Client: The target is a DUF6881 domain-containing protein from Actinomycetes, and the site mixes acidic side chains, greasy patches and exposed loop backbone. How does a nanobody cover the greasy parts while satisfying the polar groups it takes away from water?

The target sequence: MWYLKVAWSHSHADEPIELYSEVGDDGYETRKVQLFRDGRLEWANAETETDLTGLSECPVGSIEEIDSTPELSASTISKEEFEDIWRQAGGPTGE

The starting nanobody: EVQLVESGGGLVQPGGSLTLSCAASGFRGLIAYMAWYRQAPGKKRELVAGITSDGVIQYMDSVKGRFTISRDNAKNSVYLQMNSLRAEDTAVYYCAALYISYSLGFYWGQGTLVTVSS

Backbone model:
């Protein structure tokens, strides 16, 4: 299990500007938080998605692949950092 | 179902031109980055050209001035105009899409063959 933050610099009004992912050892997301330009946070897990936020249908890719893409910056984050943003988004806790 | 479908490959003489097209379907929201990669026999897949949804473009050095990438966001399509083709450009060309808006991931087409030979 590892944790990923992607920052996306763009001019679109309705696209996320930061993405936070909990990633399994198989490379698939298990939980996700997206920050939007207006400050809204959306979350998703295996059971819950929104119109704009869901889990990836393929492996997320490597840090190097994402970070080399124009307008993107990718880094690993700690579990504690992910849990903080998950809680801020209102994602379910405690299992 | 998410799909990337390439077209436009074929046999062309050195110095000739081809236009590759890739149509994306089944994506939710905006595709952040679309690109063309190529793979010659026995070699690793390499980035040829890429373009973001805001229109930021990158090219590998050997194709600069010869290849032009463009994108139609309304059709979720990306194009590669290839001019002044050389034998070294012979490869299978793959469309790729980096999808971020709904879910993070690289998606790949099945490829279209470009052969440059006299």
């Amino acid at each position: 299990m590892w944790y990923l933050k992607v920052a996306w610099s763009h001019s679109h009004a309705d696209e996320p500007i930061e993405l936070y992912s909990e990633v399994g050892d198989d490379g698939y997301e298990t939980r996700k938080v997206q920050l939007f330009r207006d400050g809204r946070l959306e979350w998703a897990n295996a059971e819950t998605e929104t119109d704009l936020t869901g889990l990836s249908e393929c492996p997320v890719g490597s840090i190097e692949e994402i970070d080399s893409t124009p307008e993107l910056s990718a880094s690993t984050i700690s579990k504690e950092e992910f849990e903080d943003i998950w809680r801020q988004a209102g994602g379910p806790t405690g299992e | 179902e998410v799909q990337l479908v390439e077209s436009g490959g074929g046999l062309v003489q050195p110095g000739g031109s081809l236009t590759l097209s890739c149509a994306a379907s089944g994506f939710r929201g905006l595709i952040a980055y679309m690109a063309w990669y190529r793979q010659a026999p026995g070699k690793k897949r390499e980035l040829v050209a890429g373009i973001t949804s805001d229109g930021v473009i990158q090219y590998m050095d050997s194709v600069k001035g010869r290849f032009t990438i463009s994108r139609d966001n309304a059709k979720n399509s990306v194009y590669l105009q290839m001019n002044s083709l050389r034998a070294e450009d012979t490869a299978v060309y793959y469309c790729a899409a980096l999808y971020i808006s709904y879910s993070l991931g690289f998606y790949w087409g099945q490829g279209t063959l470009v052969t440059v030979s006299s």

Consultant: We can follow that step by step, comparing each variant with the best design so far. All structures and outcomes here are computed predictions, with no experimental check. Residues are numbered sequentially along each chain, not by an antibody scheme.

Client: Suppose someone swaps in D54S+Y99Q. Is that an upgrade for binding?

Consultant: Yes, a predicted upgrade, and both mutations are carried forward. In the binder's CDR2, Asp54 hydrogen-bonds to target Ser11 and His12 but sits near the negative Glu71. Ser54 gives up those bonds and bonds to that glutamate instead. Binder Arg45 also gains a salt bridge to target Glu65. Relief of charge repulsion is a plausible cause, though Y99Q may contribute even without steady target contact.

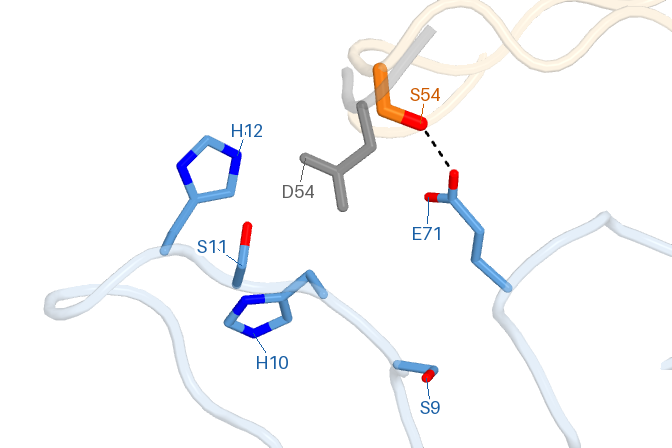
D54S, with the old side chain gray, the new one orange, and target residues including Ser11, His12 and Glu71 blue. Here and below, any dashes link polar atoms that lie close in one sampled model; the text counts only contacts that most of the models share.

Client: Does L98A cost us anything in binding?

Consultant: Yes, predicted binding drops. Leu98 in the binder's CDR3 rests against target Thr69, while alanine makes no lasting contact, probably because it is too short.

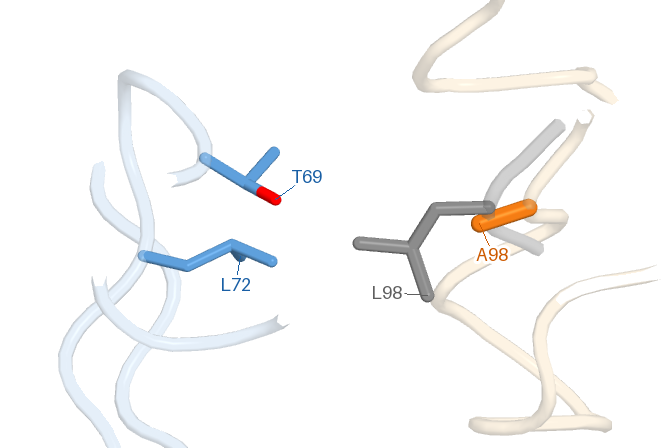
L98A beside target Thr69 and Leu72.

Client: What does Y33P do to affinity?

Consultant: It reduces predicted affinity. Tyr33 in the binder's CDR1 lies against target Thr69 and Pro70, and proline reaches only the threonine. Binder Arg45 loses its salt bridge too. Aromatic rings stack well against proline, so uncovering target Pro70 probably matters.

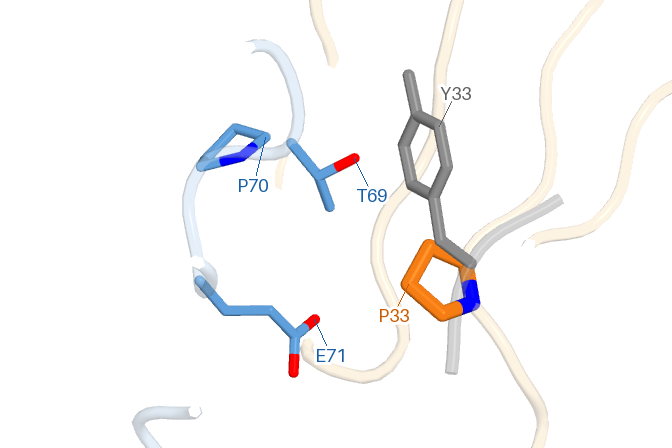
Y33P beside target Thr69, Pro70 and Glu71.

Client: Would S54Y+G105P be an upgrade?

Consultant: No, a predicted downgrade. Binder Tyr54 trades the bond to target Glu71 for contacts with His10, Ser11 and His12. In CDR3, Pro105 settles against target Val60 and Ile66, where glycine made only glancing contact. The lost bond or a stiffened loop might outweigh these additions, but the two mutations cannot be separated.

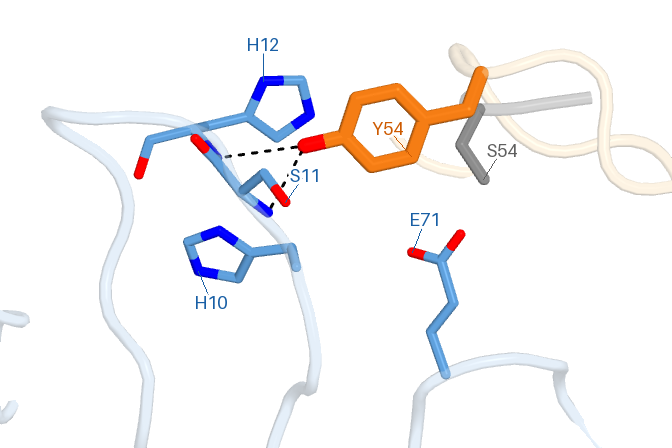
S54Y with target His10, Ser11, His12 and Glu71.

Client: Is there a cost to Y102G?

Consultant: Yes, modelled binding weakens. Tyr102 in the binder's CDR3 hydrogen-bonds to target Glu49 and lies along Leu52, Thr53 and Gly54, while its backbone bonds to that loop and to target Lys32 and Gln34. Glycine retains only the bond to Gln34. Removing the side chain may both empty the space and leave the loop too flexible.

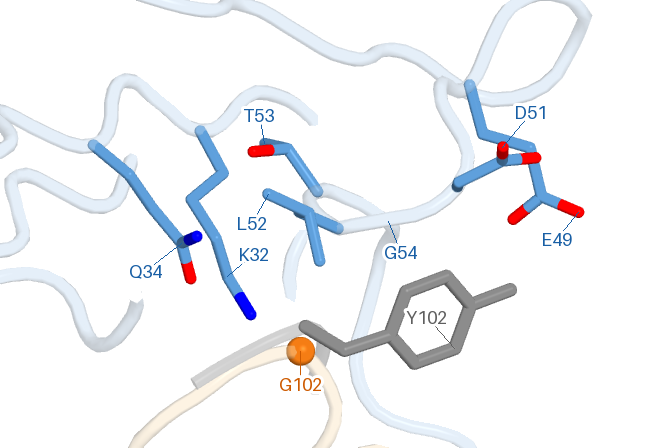
Y102G with target Lys32, Gln34, Glu49 and Asp51 through Gly54.

Client: How does T52K+L104I affect affinity?

Consultant: Predicted affinity falls sharply. Beforehand, binder Thr52 in CDR2 touches target Pro70 and hydrogen-bonds to Glu71, and binder Leu104 in CDR3 meets target Val60. The variant cannot be placed reliably on the target, so there are no new contacts to interpret. A long lysine might not fit, or isoleucine's branching might disturb CDR3.

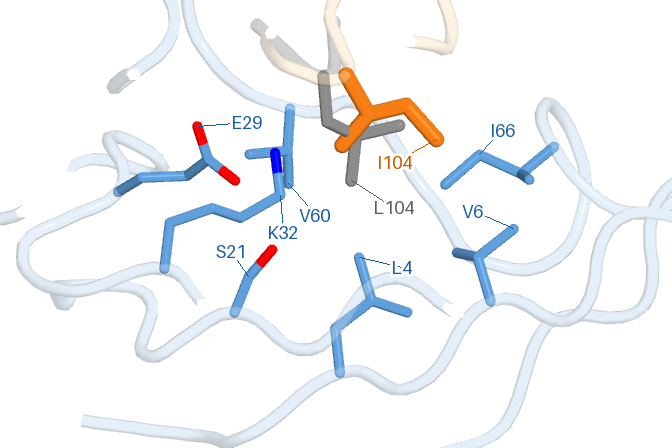
L104I among target residues including Leu4, Val6, Val60 and Ile66.

Client: Suppose the step is Y102H. Is that an improvement?

Consultant: No, the prediction is more of a wash, so binder Tyr102 stays. Histidine keeps contact with target Leu52 but lacks tyrosine's hydrogen bonds. The contacts do not explain why that costs so little.

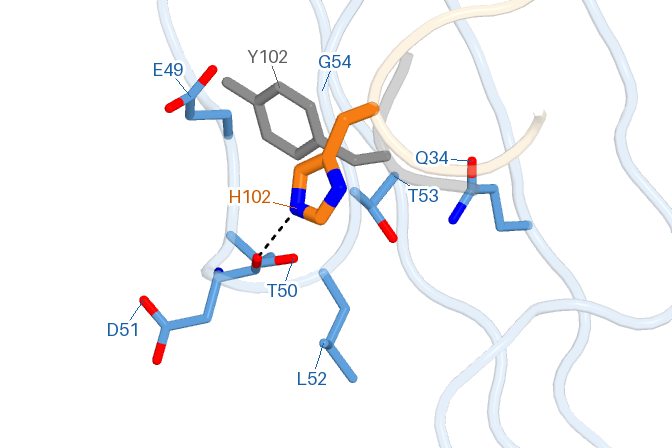
Y102H with target Gln34 and Glu49 through Gly54.

Client: Do we lose anything with I100M?

Consultant: No, predicted binding holds, though the mutation is not kept. At this CDR3 position, isoleucine and methionine both nestle against target Trp8, Leu19 and Leu72. That hydrophobic patch on the target's strands seems to accept either greasy shape.

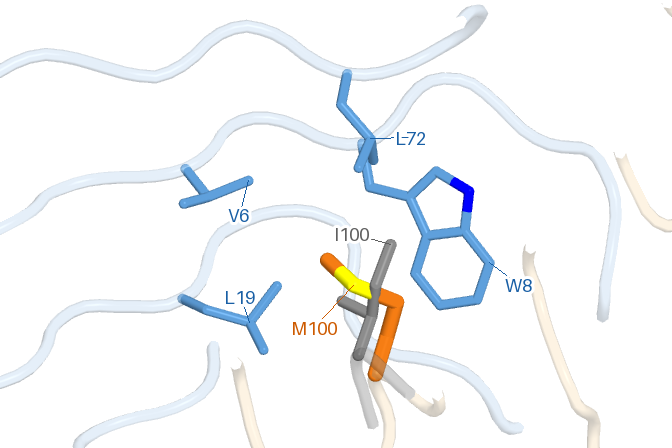
I100M with target Val6, Trp8, Leu19 and Leu72.

Client: What happens to affinity with Y102G+S103A?

Consultant: It is predicted to fall. Binder Gly102 keeps some backbone bonds but loses tyrosine's side-chain contacts. Binder residue 103 only brushes the target around Gly54 to Ser56, as serine or alanine. Y102G is unfavorable alone, so it could account for the loss, and S103A does not rescue it.

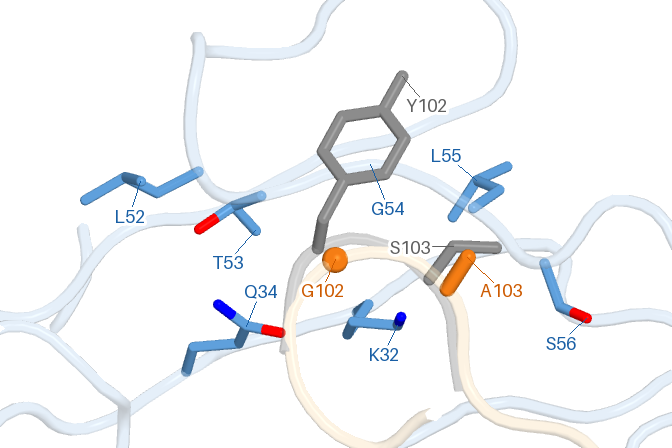
Y102G+S103A with target Lys32, Gln34 and Leu52 through Ser56.

Client: Would swapping in S101Y+L104A help?

Consultant: No, it is a computed downgrade. Ser101 in the binder's CDR3 hydrogen-bonds to target Glu15 and touches Pro16. Tyrosine instead leans on target Leu52, which binder Tyr102 stops covering. Binder Ala104 still reaches target Val60, with less hydrocarbon to bury. Either mutation could be responsible.

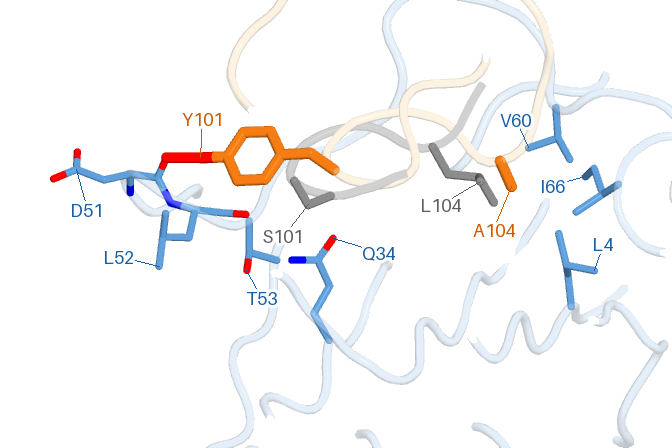
S101Y+L104A with target residues including Leu52, Val60 and Ile66.

Client: Does Q58Y cost us any binding?

Consultant: Yes, some predicted binding is lost. Gln58 in the binder's CDR2 sits against target Pro70, which tyrosine only grazes. The rigid ring may be unable to lie where the flexible glutamine does.

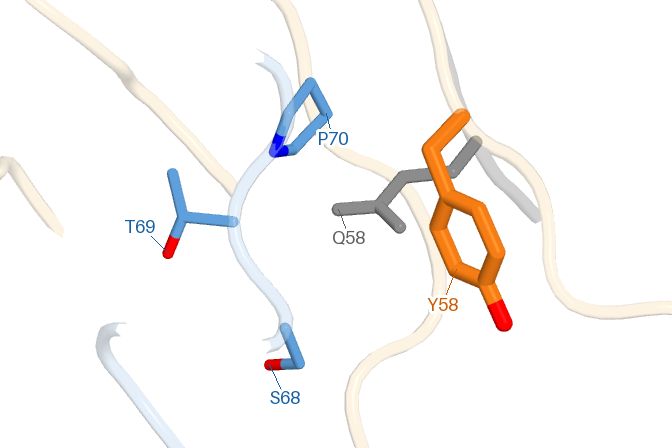
Q58Y beside target Ser68, Thr69 and Pro70.

Client: What does Y33A+L104R do to affinity?

Consultant: It lowers the expected affinity. Binder Ala33 loses target Pro70 and scarcely reaches Thr69. Binder Arg104 leaves target Val60, touches Leu19, bonds to Ser21 and forms a salt bridge with Glu29, but also approaches the positive Lys32. The missing ring, that repulsion or both may outweigh the new bonds.

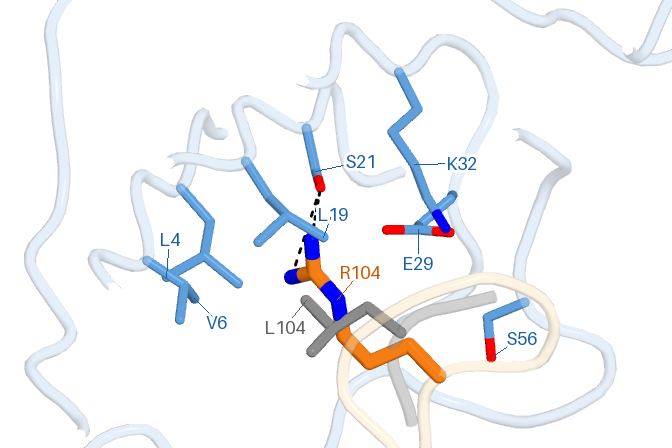
L104R with target residues including Leu19, Ser21, Glu29 and Lys32.

Client: Suppose we take Y102R. Is that an upgrade?

Consultant: No, it is predicted to be about level and is not kept. Binder Arg102 forms a salt bridge with target Glu49, lies along Leu52 and Thr53, and preserves backbone bonds to that loop. Its long stem and charged tip seem a fair exchange for tyrosine's ring and hydroxyl.

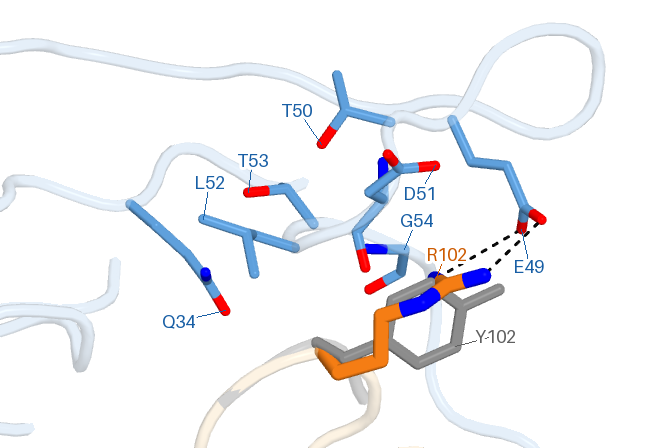
Y102R with target Gln34 and Glu49 through Gly54.

Client: Is there a penalty for Y102N?

Consultant: No, modelled binding holds, and binder Tyr102 again stays. Asparagine replaces tyrosine's broad contact with a hydrogen bond to the backbone of target Gly54. Since histidine, arginine and asparagine all serve while glycine falls short, having a side chain here may matter more than its identity.

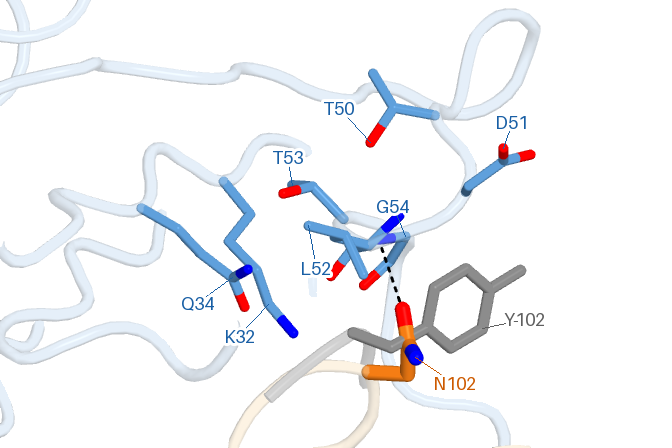
Y102N with target Lys32, Gln34 and Thr50 through Gly54.

Client: How does affinity respond to Y33D?

Consultant: It drops steeply in the prediction. Binder Asp33 loses the ring's contacts with target Thr69 and Pro70 and brings a negative charge near Glu71. Binder Thr52 and Ser54 both lose their bonds to that glutamate, suggesting that repulsion unsettles the neighboring contacts as well.

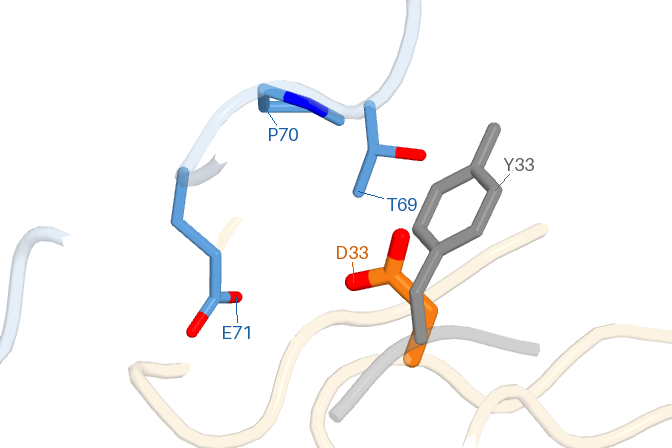
Y33D beside target Thr69, Pro70 and Glu71.

Client: Would I100D+L104R improve binding?

Consultant: No, it is a large predicted downgrade, with no trustworthy bound arrangement. Both mutations put charges where the binder met hydrophobic target residues: Trp8, Leu19 and Leu72 for position 100, and Val60 for position 104. Stripping water from charged groups is costly, which is a likely cause, but neither mutation is tested alone.

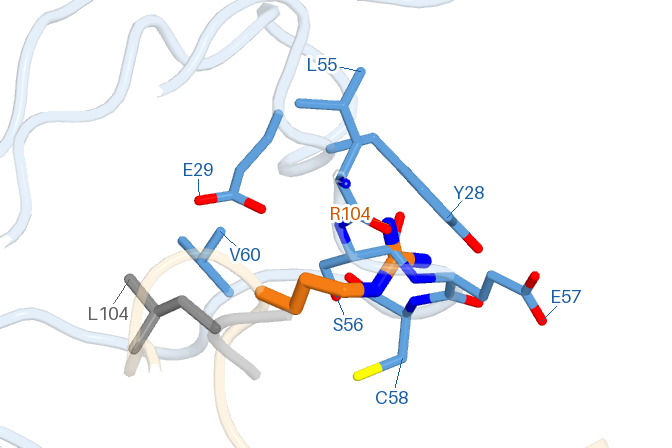
L104R, laid onto the earlier design's pose, with target residues including Glu29, Ser56 and Val60.

Client: Does Y33T cost us anything?

Consultant: Yes, computed binding declines. Binder Thr33 keeps target Thr69 but not Pro70, and binder Arg45 loses its salt bridge. CDR3 picks up contacts with target Leu55, Ile66 and Leu72, apparently without making up for the ring.

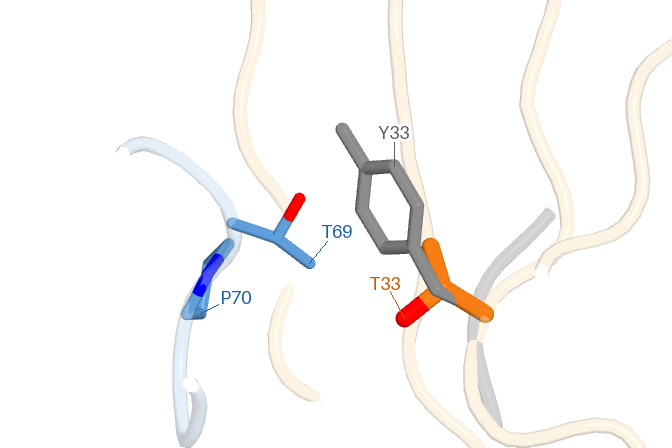
Y33T beside target Thr69 and Pro70.

Client: What does Y33Q+S101H do to affinity?

Consultant: It reduces predicted affinity. Binder Gln33 hydrogen-bonds to target Thr69 but loses Pro70. Binder His101 keeps a bond to target Glu15 and exchanges Pro16 for Leu52. The result fits the other replacements of binder Tyr33, although the histidine may share the blame.

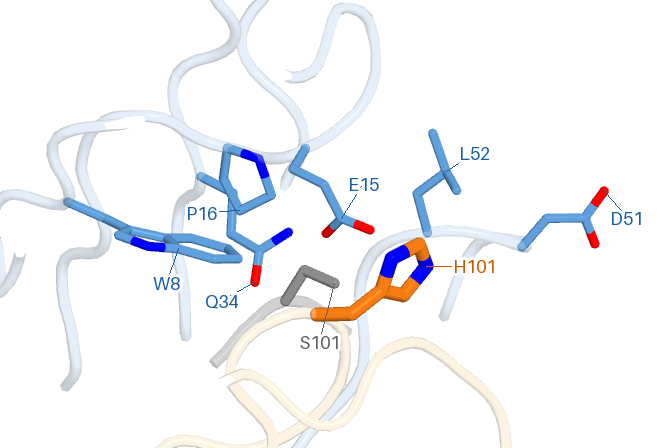
S101H with target residues including Glu15, Pro16 and Leu52.

Client: Suppose someone swaps in G105N. Is that an upgrade?

Consultant: Yes, a predicted upgrade, and it is carried forward. Binder Gly105 only skims target Cys58, Pro59 and Val60. Asparagine hydrogen-bonds to the backbone of target Pro59 and rests against Gly61. An amide suits exposed backbone, which plausibly outweighs losses elsewhere, such as binder Tyr107's contact with target Cys58.

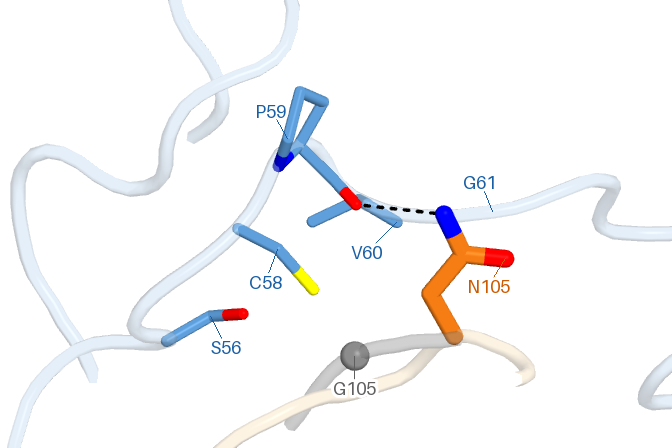
G105N with target Ser56 and Cys58 through Gly61.

Client: Which design comes out best overall?

Consultant: The one carrying D54S+Y99Q+G105N. It is predicted to bind far better than the start, with moderate confidence in the modelled interface.

Its sequence: EVQLVESGGGLVQPGGSLTLSCAASGFRGLIAYMAWYRQAPGKKRELVAGITSSGVIQYMDSVKGRFTISRDNAKNSVYLQMNSLRAEDTAVYYCAALQISYSLNFYWGQGTLVTVSS

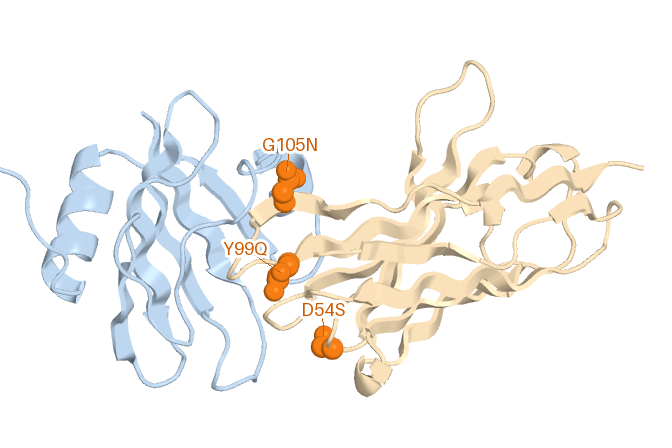
The final complex, with the target pale blue, the binder pale orange and side chains that differ from the start as orange spheres.

Client: So what does this target want from a binder?

Consultant: The predictions favor hydrophobic contacts bordered by neutral hydrogen bonders. They prefer binder Tyr33 over target Thr69 and Pro70, supported by binder Leu98 and Gln58. Binder position 100 suits isoleucine or methionine against target Trp8, Leu19 and Leu72. Binder Thr52, Ser101 and Leu104 look worth keeping, though that evidence comes only from paired mutations.

For polar contacts, the favored design offers Ser54 to target Glu71 and Asn105 to the backbone of target Pro59. Binder position 102 accepts tyrosine, histidine, arginine or asparagine. The predictions argue against glycine there, against trimming binder Tyr33 or Leu98, against charging the binder's hydrophobic positions 100 and 104 together, and against acidic side chains near target Glu71.